# Substitutions in a minibinder against a DUF2493 protein

The binder covers a patch of a bacterial DUF2493 domain-containing protein made up of a strand near the C-terminus, the end of a helix, and neighbouring loops and strands. Leucines and tyrosines lie there among charged side chains.

Target sequence: MAKIAVGGSRSIESYDIIKNVLKCLLKEGDTILSGNAPGADRLGERFGHENGIEVKIIPSEWEPHGFKATMMRNEVLLKSADYVICFWDGESKGAKHMMDIALKARKLLAEVRPDGYLRLYLNPRGI

The 68-residue minibinder pairs its own strand with the target's and brings two helices against the surface.

Starting sequence: SRAIRRYVRDLFRRNGFPDESDDESELDIPFKRAGSAAAAGSSAAGRRRRLALFRSLLREAVSLIRAQ

The predicted pose of the binder on its target:
């Protein structure tokens, strides 16, 4: 049983990609953590709701706005998560930041691109 | 964990799925195109079996990675 932060770029619109990837990467008893941003975050929440997987939205009550608020939310998500799955359009800075800090913490499990490539990280918690 | 990384990479390679990674700690998988690789000789049933195999390999790989 693990807490999986599922999210990524706001531009992600394909639920089929989200669904097909998450069916392979999540296990029974996992919890999805979401930042509730448009795009990948909310599509991940939808997957959880449609498949009976617990979804927890990480609240964001930030004074700063813009990218600094995004970075603070990402840090809270990372702290709560065991693994991170990120659907990244190759451009958004918020999703890139999340992947960067998750990789350093050895929590990044997968990066998924709109063109259909999945990068699986083979050593998220190894030495 | 080095053994697990090698096993996972070999698992996909020996089953005929491309690995496009530049880094031994990563595995780049053309997930969307996994079932469409072989144009010649492919049937619809064959493509479905290949996609099912791909998905089972991915689930096995993820289970091993998460158990590390």
């Amino acid at each position: 049983m693990a807490k999986i932060a599922v999210g990524g770029s706001r531009s992600i619109e394909s639920y089929d990609i989200i669904k097909n990837v998450l069916k392979c990467l999540l296990k029974e008893g996992d919890t999805i953590l979401s930042g509730n941003a448009p795009g990948a975050d909310r599509l991940g929440e939808r997957f959880g709701h449609e498949n009976g997987i617990e979804v927890k939205i990480i609240p964001s009550e930030w004074e700063p706005h813009g990218f600094k608020a995004t970075m603070m939310r990402n840090e809270v998500l990372l702290k709560s998560a065991d693994y991170v799955i990120c659907f990244w359009d190759g451009e958004s800075k918020g999703a890139k930041h999340m992947m960067d800090i998750a990789l350093k913490a050895r929590k990044l499990l997968a990066e998924v691109r709109p063109d259909g490539y999945l990068r699986l990280y083979l050593n998220p918690r190894g030495i | 964990s080095r053994a697990i990384r090698r096993y996972v990479r070999d698992l996909f390679r020996r089953n005929g799925f491309p690995d496009e990674s530049d880094d031994e700690s990563e595995l780049d998988i053309p997930f969307k195109r996994a079932g469409s690789a072989a144009a010649a000789g492919s049937s619809a049933a064959g493509r479905r079996r290949r996609l099912a195999l791909f998905r089972s390999l991915l689930r096995e790989a993820v289970s091993l990675i998460r158990a590390q």

All structures and binding effects here are model predictions, so experiments might show something different. Each step is compared with the reference, the best design so far, and substitutions carry forward only when they produce a new reference.

## Step 1: Glutamine in place of Leu58

Q: Leu58, in the binder's second helix, rests on target Cys24, Leu25 and Leu118. Should glutamine here be avoided?

A: Yes, predicted binding drops. The variant has no reliable modelled placement, but a polar amide probably suits this greasy patch poorly.

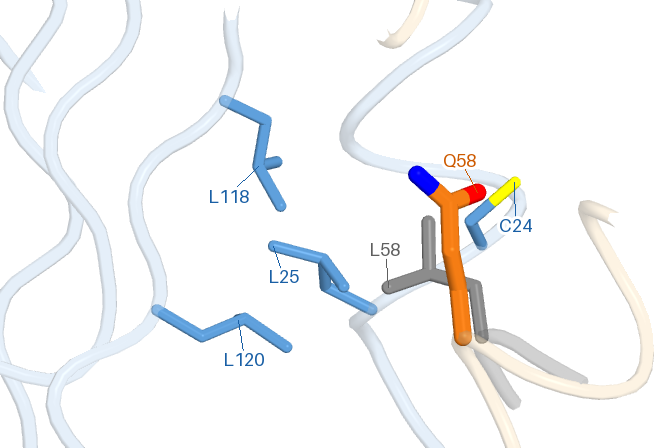
Glutamine (orange) in place of Leu58 (gray), with target Cys24, Leu25, Leu118 and Leu120 (blue). Each close-up shows one of several predicted models, with close polar atoms joined by dashes; some don't hold up in repeat predictions, and the text doesn't count them.

## Step 2: Leucine in place of Ile65

Q: Further along that helix, Ile65 touches target Leu120, Leu122 and Pro124. Hypothetically, would leucine make binding worse or better?

A: Neither, by prediction. Leucine loses Pro124 but still meets both target leucines, which appears to be enough.

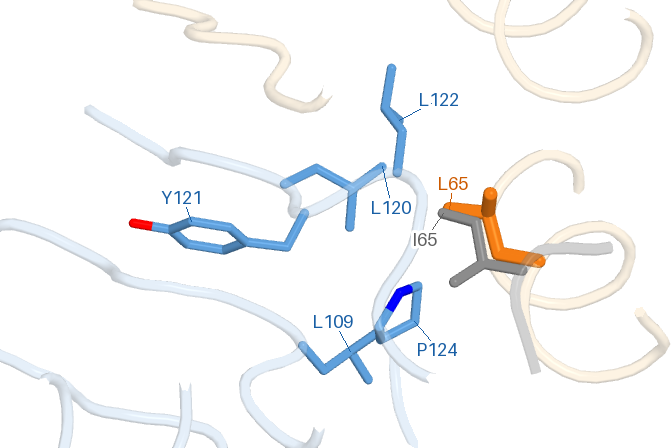
Leucine in place of Ile65, with target Leu120, Leu122 and Pro124.

## Step 3: Valine in place of Arg66

Q: The second helix's Arg66 forms a salt bridge with target Asp30, hydrogen-bonds to the backbone of target Leu25, and lies against target Lys27 and Tyr83. Is binding gained or reduced with valine?

A: Predicted binding is greatly reduced. No dependable pose emerges, plausibly because short, uncharged valine can supply neither polar link.

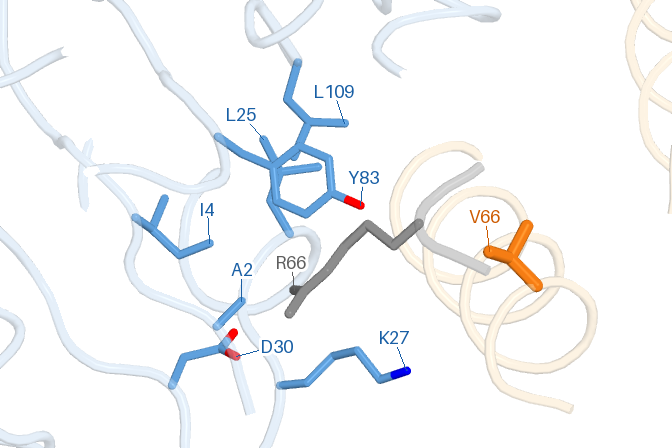
Valine in place of Arg66, laid onto the earlier design's pose, with target Leu25, Lys27, Asp30 and Tyr83.

## Step 4: Lysine in place of Arg5

Q: Arg5, in the binder's first helix, leans on target Leu122. What would you expect lysine to do to binding strength, if anything?

A: Probably nothing, the prediction says. Lysine keeps that contact and adds target Asn123, so one long, positive side chain seems to serve as well as the other.

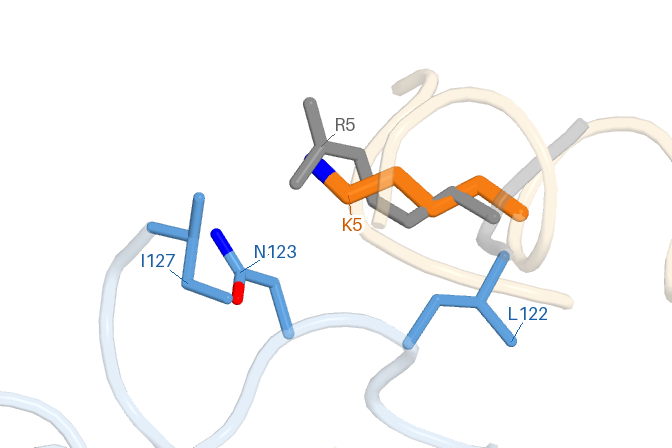
Lysine in place of Arg5, with target Leu122 and Asn123.

## Step 5: Phenylalanine in place of Leu27

Q: In the binder's strand, Leu27 shares a backbone hydrogen bond with target Leu120 and touches target Leu122. Could you briefly describe how the phenylalanine variant fares against the reference?

A: It is predicted to fare about equally. Both contacts persist, and binder Arg59 gains a hydrogen bond to the backbone of target Lys23. The site apparently accepts a ring without rewarding it.

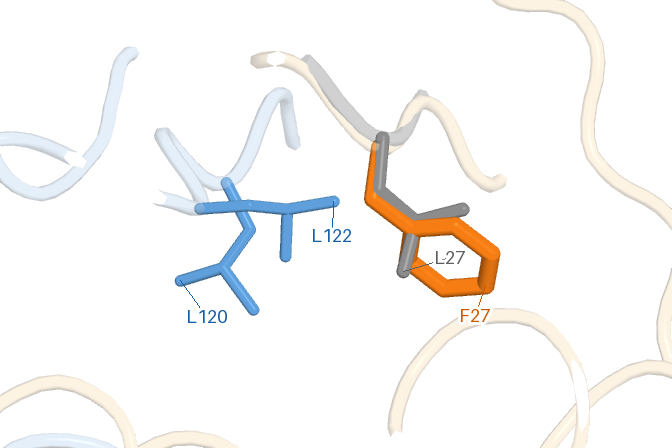
Phenylalanine in place of Leu27, with target Leu120 and Leu122.

## Step 6: Methionine in place of Phe31

Q: Phe31, in the loop after the binder's strand, bonds backbone to backbone with target Gly116 and contacts target Leu118. What does methionine do to binding?

A: It leaves predicted binding about unchanged. Methionine retains both contacts and adds target Tyr117, while binder Lys32 loses its hydrogen bond and packing with target Gly116. These shifts may cancel.

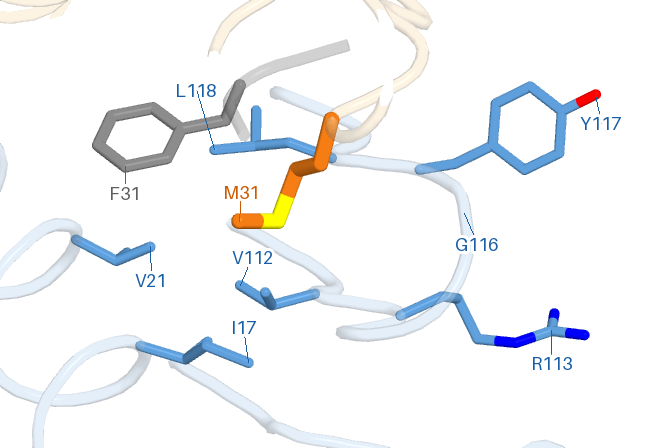
Methionine in place of Phe31, with target Gly116, Tyr117 and Leu118.

## Step 7: Aspartate in place of Ser25

Q: Ser25, just before the binder's strand, makes a backbone hydrogen bond with target Leu122. Should aspartate here be avoided?

A: No, it boosts predicted binding, and this variant becomes the reference. Asp25 makes the same bond, so the contacts do not explain the gain.

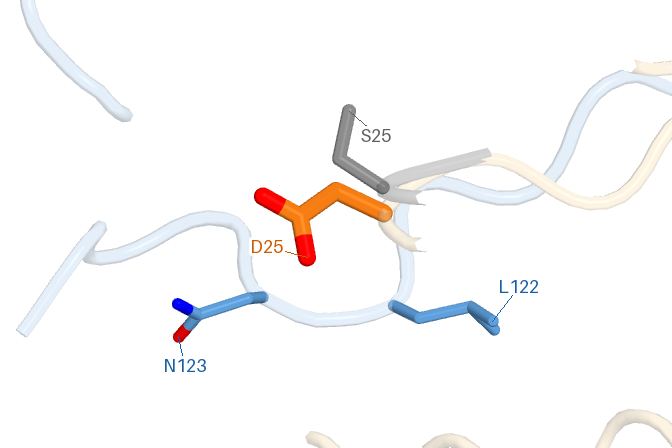
Aspartate in place of Ser25, with target Leu122 and Asn123.

## Step 8: Leucine in place of Phe54

Q: In the reference's second helix, Phe54 reaches target Leu118. Would leucine make this design worse at binding or better?

A: Neither, as modelled. Leucine makes no lasting target contact. Binder Ile29 and Lys32 pick up target Leu118 and Asp115 respectively, while binder Val8, Asp28 and Phe31 lose some packing. The ring seems dispensable.

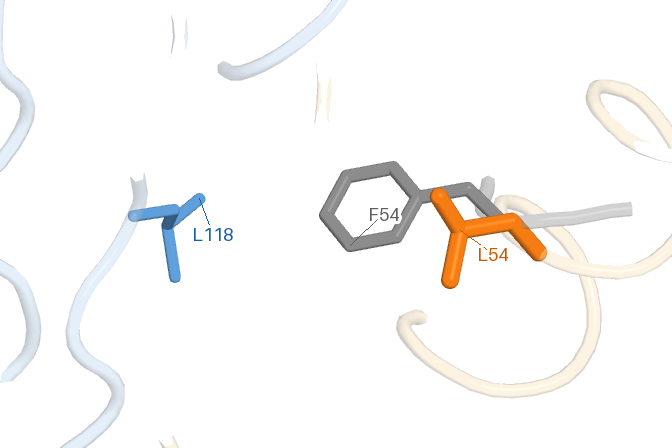
Leucine in place of Phe54, with target Leu118.

## Step 9: Valine in place of Arg66, alongside Asp25

Q: Binder Arg66 still engages target Leu25, Tyr83 and Asp30, and sits close to the like charge of target Lys27. Is binding gained or reduced with valine in this reference?

A: Reduced, by prediction. Valine touches only target Tyr83. Losing the salt bridge and hydrogen bond likely outweighs any relief from charge repulsion.

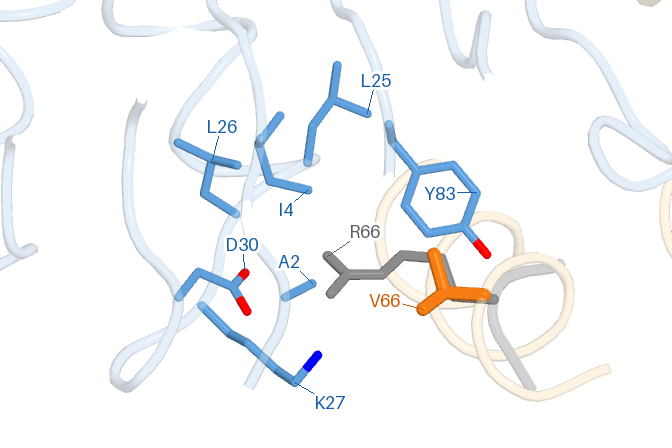
Valine in place of Arg66, with target Leu25, Lys27, Asp30 and Tyr83.

## Step 10: Aspartate in place of Pro30

Q: Pro30 ends the binder's strand and only grazes target Gly116 and Tyr117. What effect on binding, if any, would you expect from aspartate?

A: Probably none; the computed result is about level, and proline stays. Aspartate brushes the same residues and target Asp115, perhaps too lightly to matter. Binder Phe31 loses target Tyr117 and Leu118, and binder Lys32 its backbone bond with target Gly116.

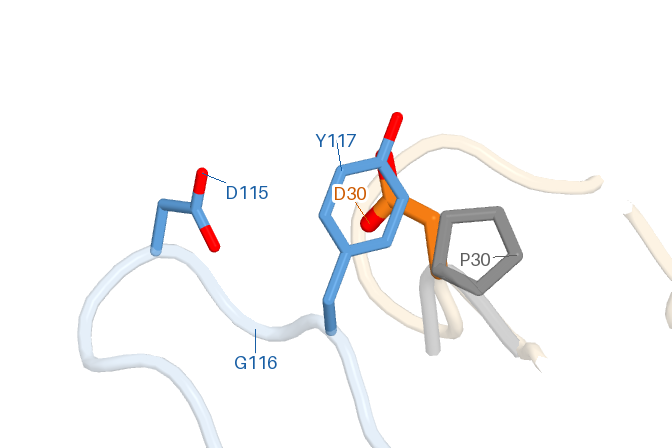
Aspartate in place of Pro30, with target Asp115, Gly116 and Tyr117.

## Step 11: Glutamate in place of Val62

Q: Val62, in the binder's second helix, sits against target Leu25. How does the glutamate variant compare with the reference?

A: It is predicted to fare far worse. Its position on the target is uncertain; the likely cost is burying a charge against leucine.

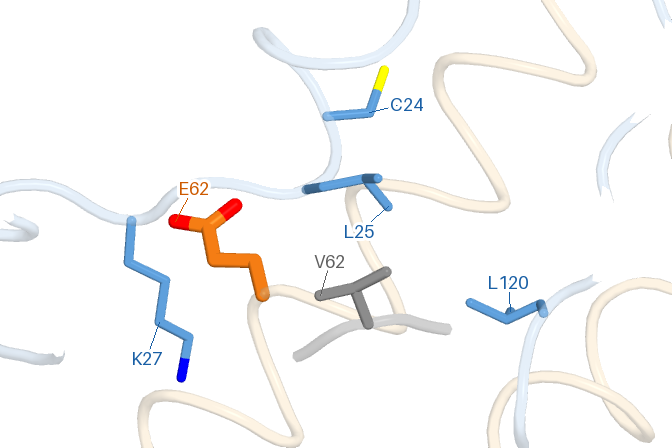
Glutamate in place of Val62, laid onto the earlier design's pose, with target Cys24, Leu25, Lys27 and Leu120.

## Step 12: Lysine in place of Arg33

Q: Arg33, in a binder loop, skims target Asp115 and Gly116. Can you explain what lysine does to binding?

A: It leaves modelled binding much the same. Lysine has no steady partner on the target, suggesting that this position is peripheral.

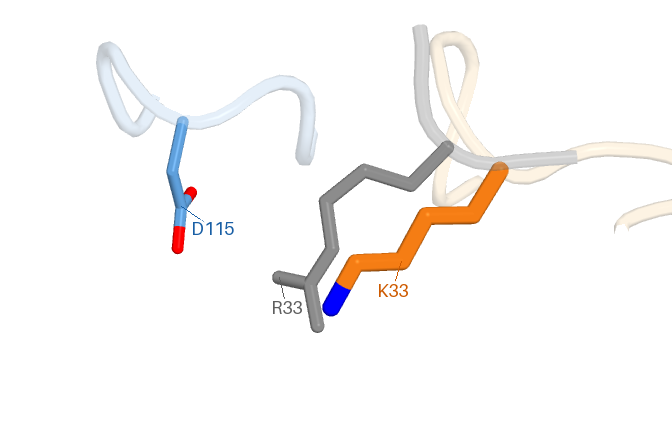
Lysine in place of Arg33, with target Asp115.

## Step 13: Glutamate in place of Ala61

Q: Ala61, in the binder's second helix, makes only faint contact with target Leu120. Should glutamate here be avoided?

A: Yes, predicted binding drops sharply. The variant cannot be placed with confidence. Alanine may occupy a tight, nonpolar space that cannot take a larger, charged group, so a light contact need not mean spare room.

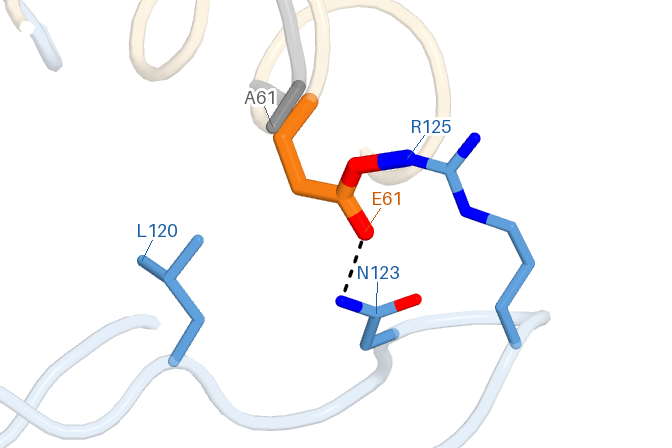
Glutamate in place of Ala61, with target Leu120, Asn123 and Arg125.

## Step 14: Methionine in place of Arg5

Q: In the reference's first helix, Arg5 touches target Leu122 and Asn123. Hypothetically, would methionine make binding worse or better?

A: Neither, as computed. Methionine keeps both contacts, though binder Arg55 loses target Asn20 and binder Leu58 loses target Leu120. Together with the lysine result, this suggests that a long side chain suffices, charged or not.

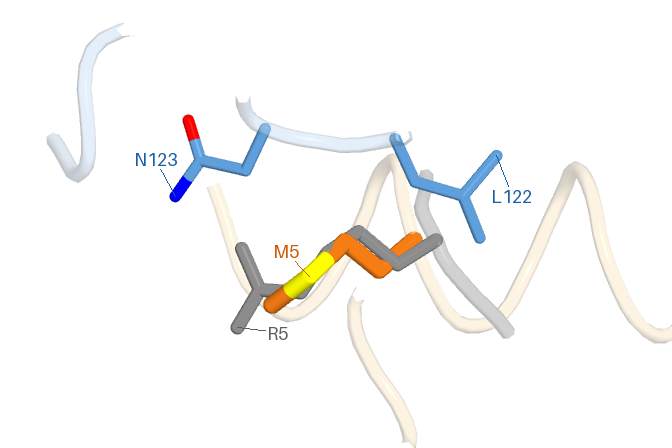
Methionine in place of Arg5, with target Leu122 and Asn123.

## Step 15: Threonine in place of Glu26 and aspartate in place of Pro30

Q: In the binder's strand, Glu26 lies against target Arg119 and Tyr121, forming a salt bridge with the arginine, while Pro30 grazes target Gly116 and Tyr117. Is binding gained or reduced with threonine and aspartate in their respective places?

A: Gained, by prediction, and both substitutions enter the reference. Thr26 keeps the packing without the salt bridge, and binder Asp30 brushes target Asp115 and Gly116. Binder Ile29, Phe31 and Lys32 gain target Leu118, Asn20 and Asp115 respectively. Meanwhile, Phe31 loses target Tyr117, Lys32 its backbone bond with target Gly116, and binder Arg55 its contact with target Asn20.

Aspartate alone is neutral in step 10, so threonine's preference for strands may be helping. Threonine is not tested alone, however, and the gain could need both.

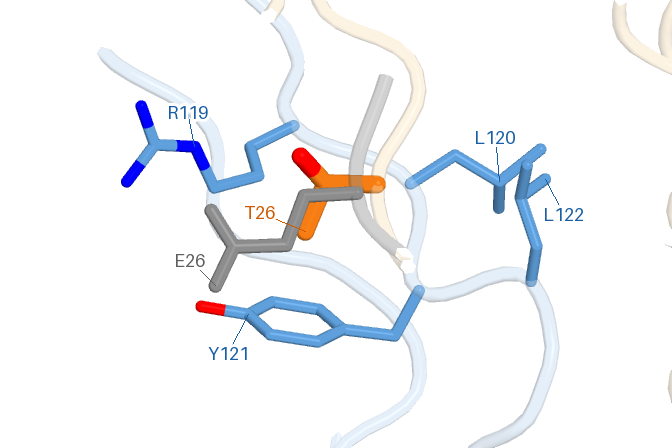
Threonine in place of Glu26, with target Arg119 and Tyr121.

## Step 16: Tyrosine in place of Leu27

Q: The binder strand's Leu27 now touches target Leu120 and Leu122, with a backbone bond to the former. What would you expect tyrosine to do to binding strength?

A: Probably nothing, according to the prediction. Tyrosine keeps the bond and the Leu122 contact but loses packing against Leu120. As with phenylalanine, the preserved backbone pairing may matter more than side-chain shape.

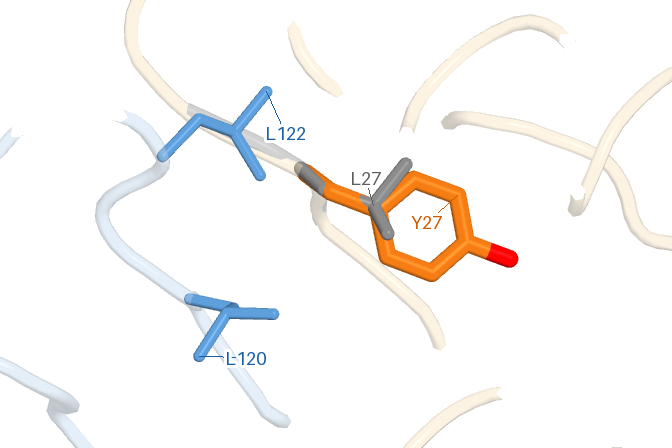
Tyrosine in place of Leu27, with target Leu120 and Leu122.

## Step 17: Leucine in place of Ile29

Q: Ile29, in the binder's strand, meets target Leu118 through both packing and a backbone hydrogen bond. Could you describe how the leucine variant fares against the reference?

A: It is predicted to fare better and becomes the reference. Leucine keeps both interactions, and binder Lys32 gains a hydrogen bond to the backbone of target Pro114. The different branching may let the adjoining loop settle more favorably.

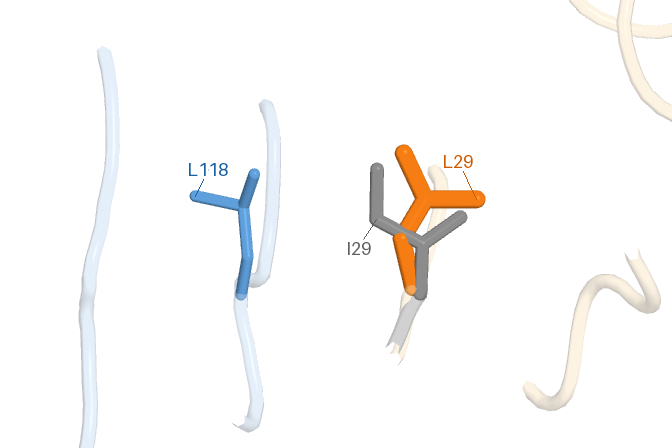
Leucine in place of Ile29, with target Leu118.

## The design with Asp25, Thr26, Leu29 and Asp30

The best design of the series has aspartate in place of Ser25, threonine in place of Glu26, leucine in place of Ile29 and aspartate in place of Pro30. It ranks far above the start in predicted binding, and its interface is modelled with confidence.

Final sequence: SRAIRRYVRDLFRRNGFPDESDDEDTLDLDFKRAGSAAAAGSSAAGRRRRLALFRSLLREAVSLIRAQ

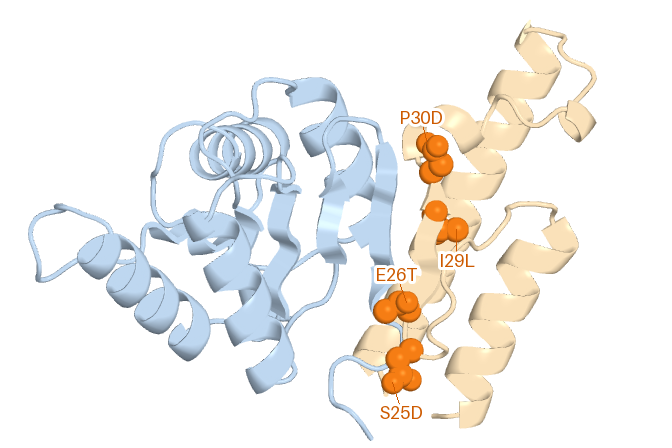
The final complex, with the target pale blue, the binder pale orange and the side chains that differ from the start as orange spheres.

## What this target wants from a binder

The predictions favor a binder whose backbone at positions 25, 27, 29 and 31 pairs with target Leu122, Leu120, Leu118 and Gly116 respectively. Along this stretch they prefer aspartate at 25, leucine at 29, and threonine at 26 together with aspartate at 30. Binder Asp28 adds a salt bridge to target Arg119, though its value is untested.

In the second helix, they favor nonpolar Leu58 and Val62 against target Leu25, a small alanine at 61, isoleucine or leucine at 65, and Arg66 reaching target Asp30 and the backbone of target Leu25. Binder positions 5, 27, 31, 33 and 54 tolerate the long or bulky alternatives tried.

The changes to avoid, on these predictions, are polar or charged side chains on the helix's nonpolar face, such as glutamine at 58 or glutamate at 61 or 62, and a short nonpolar residue such as valine in place of Arg66.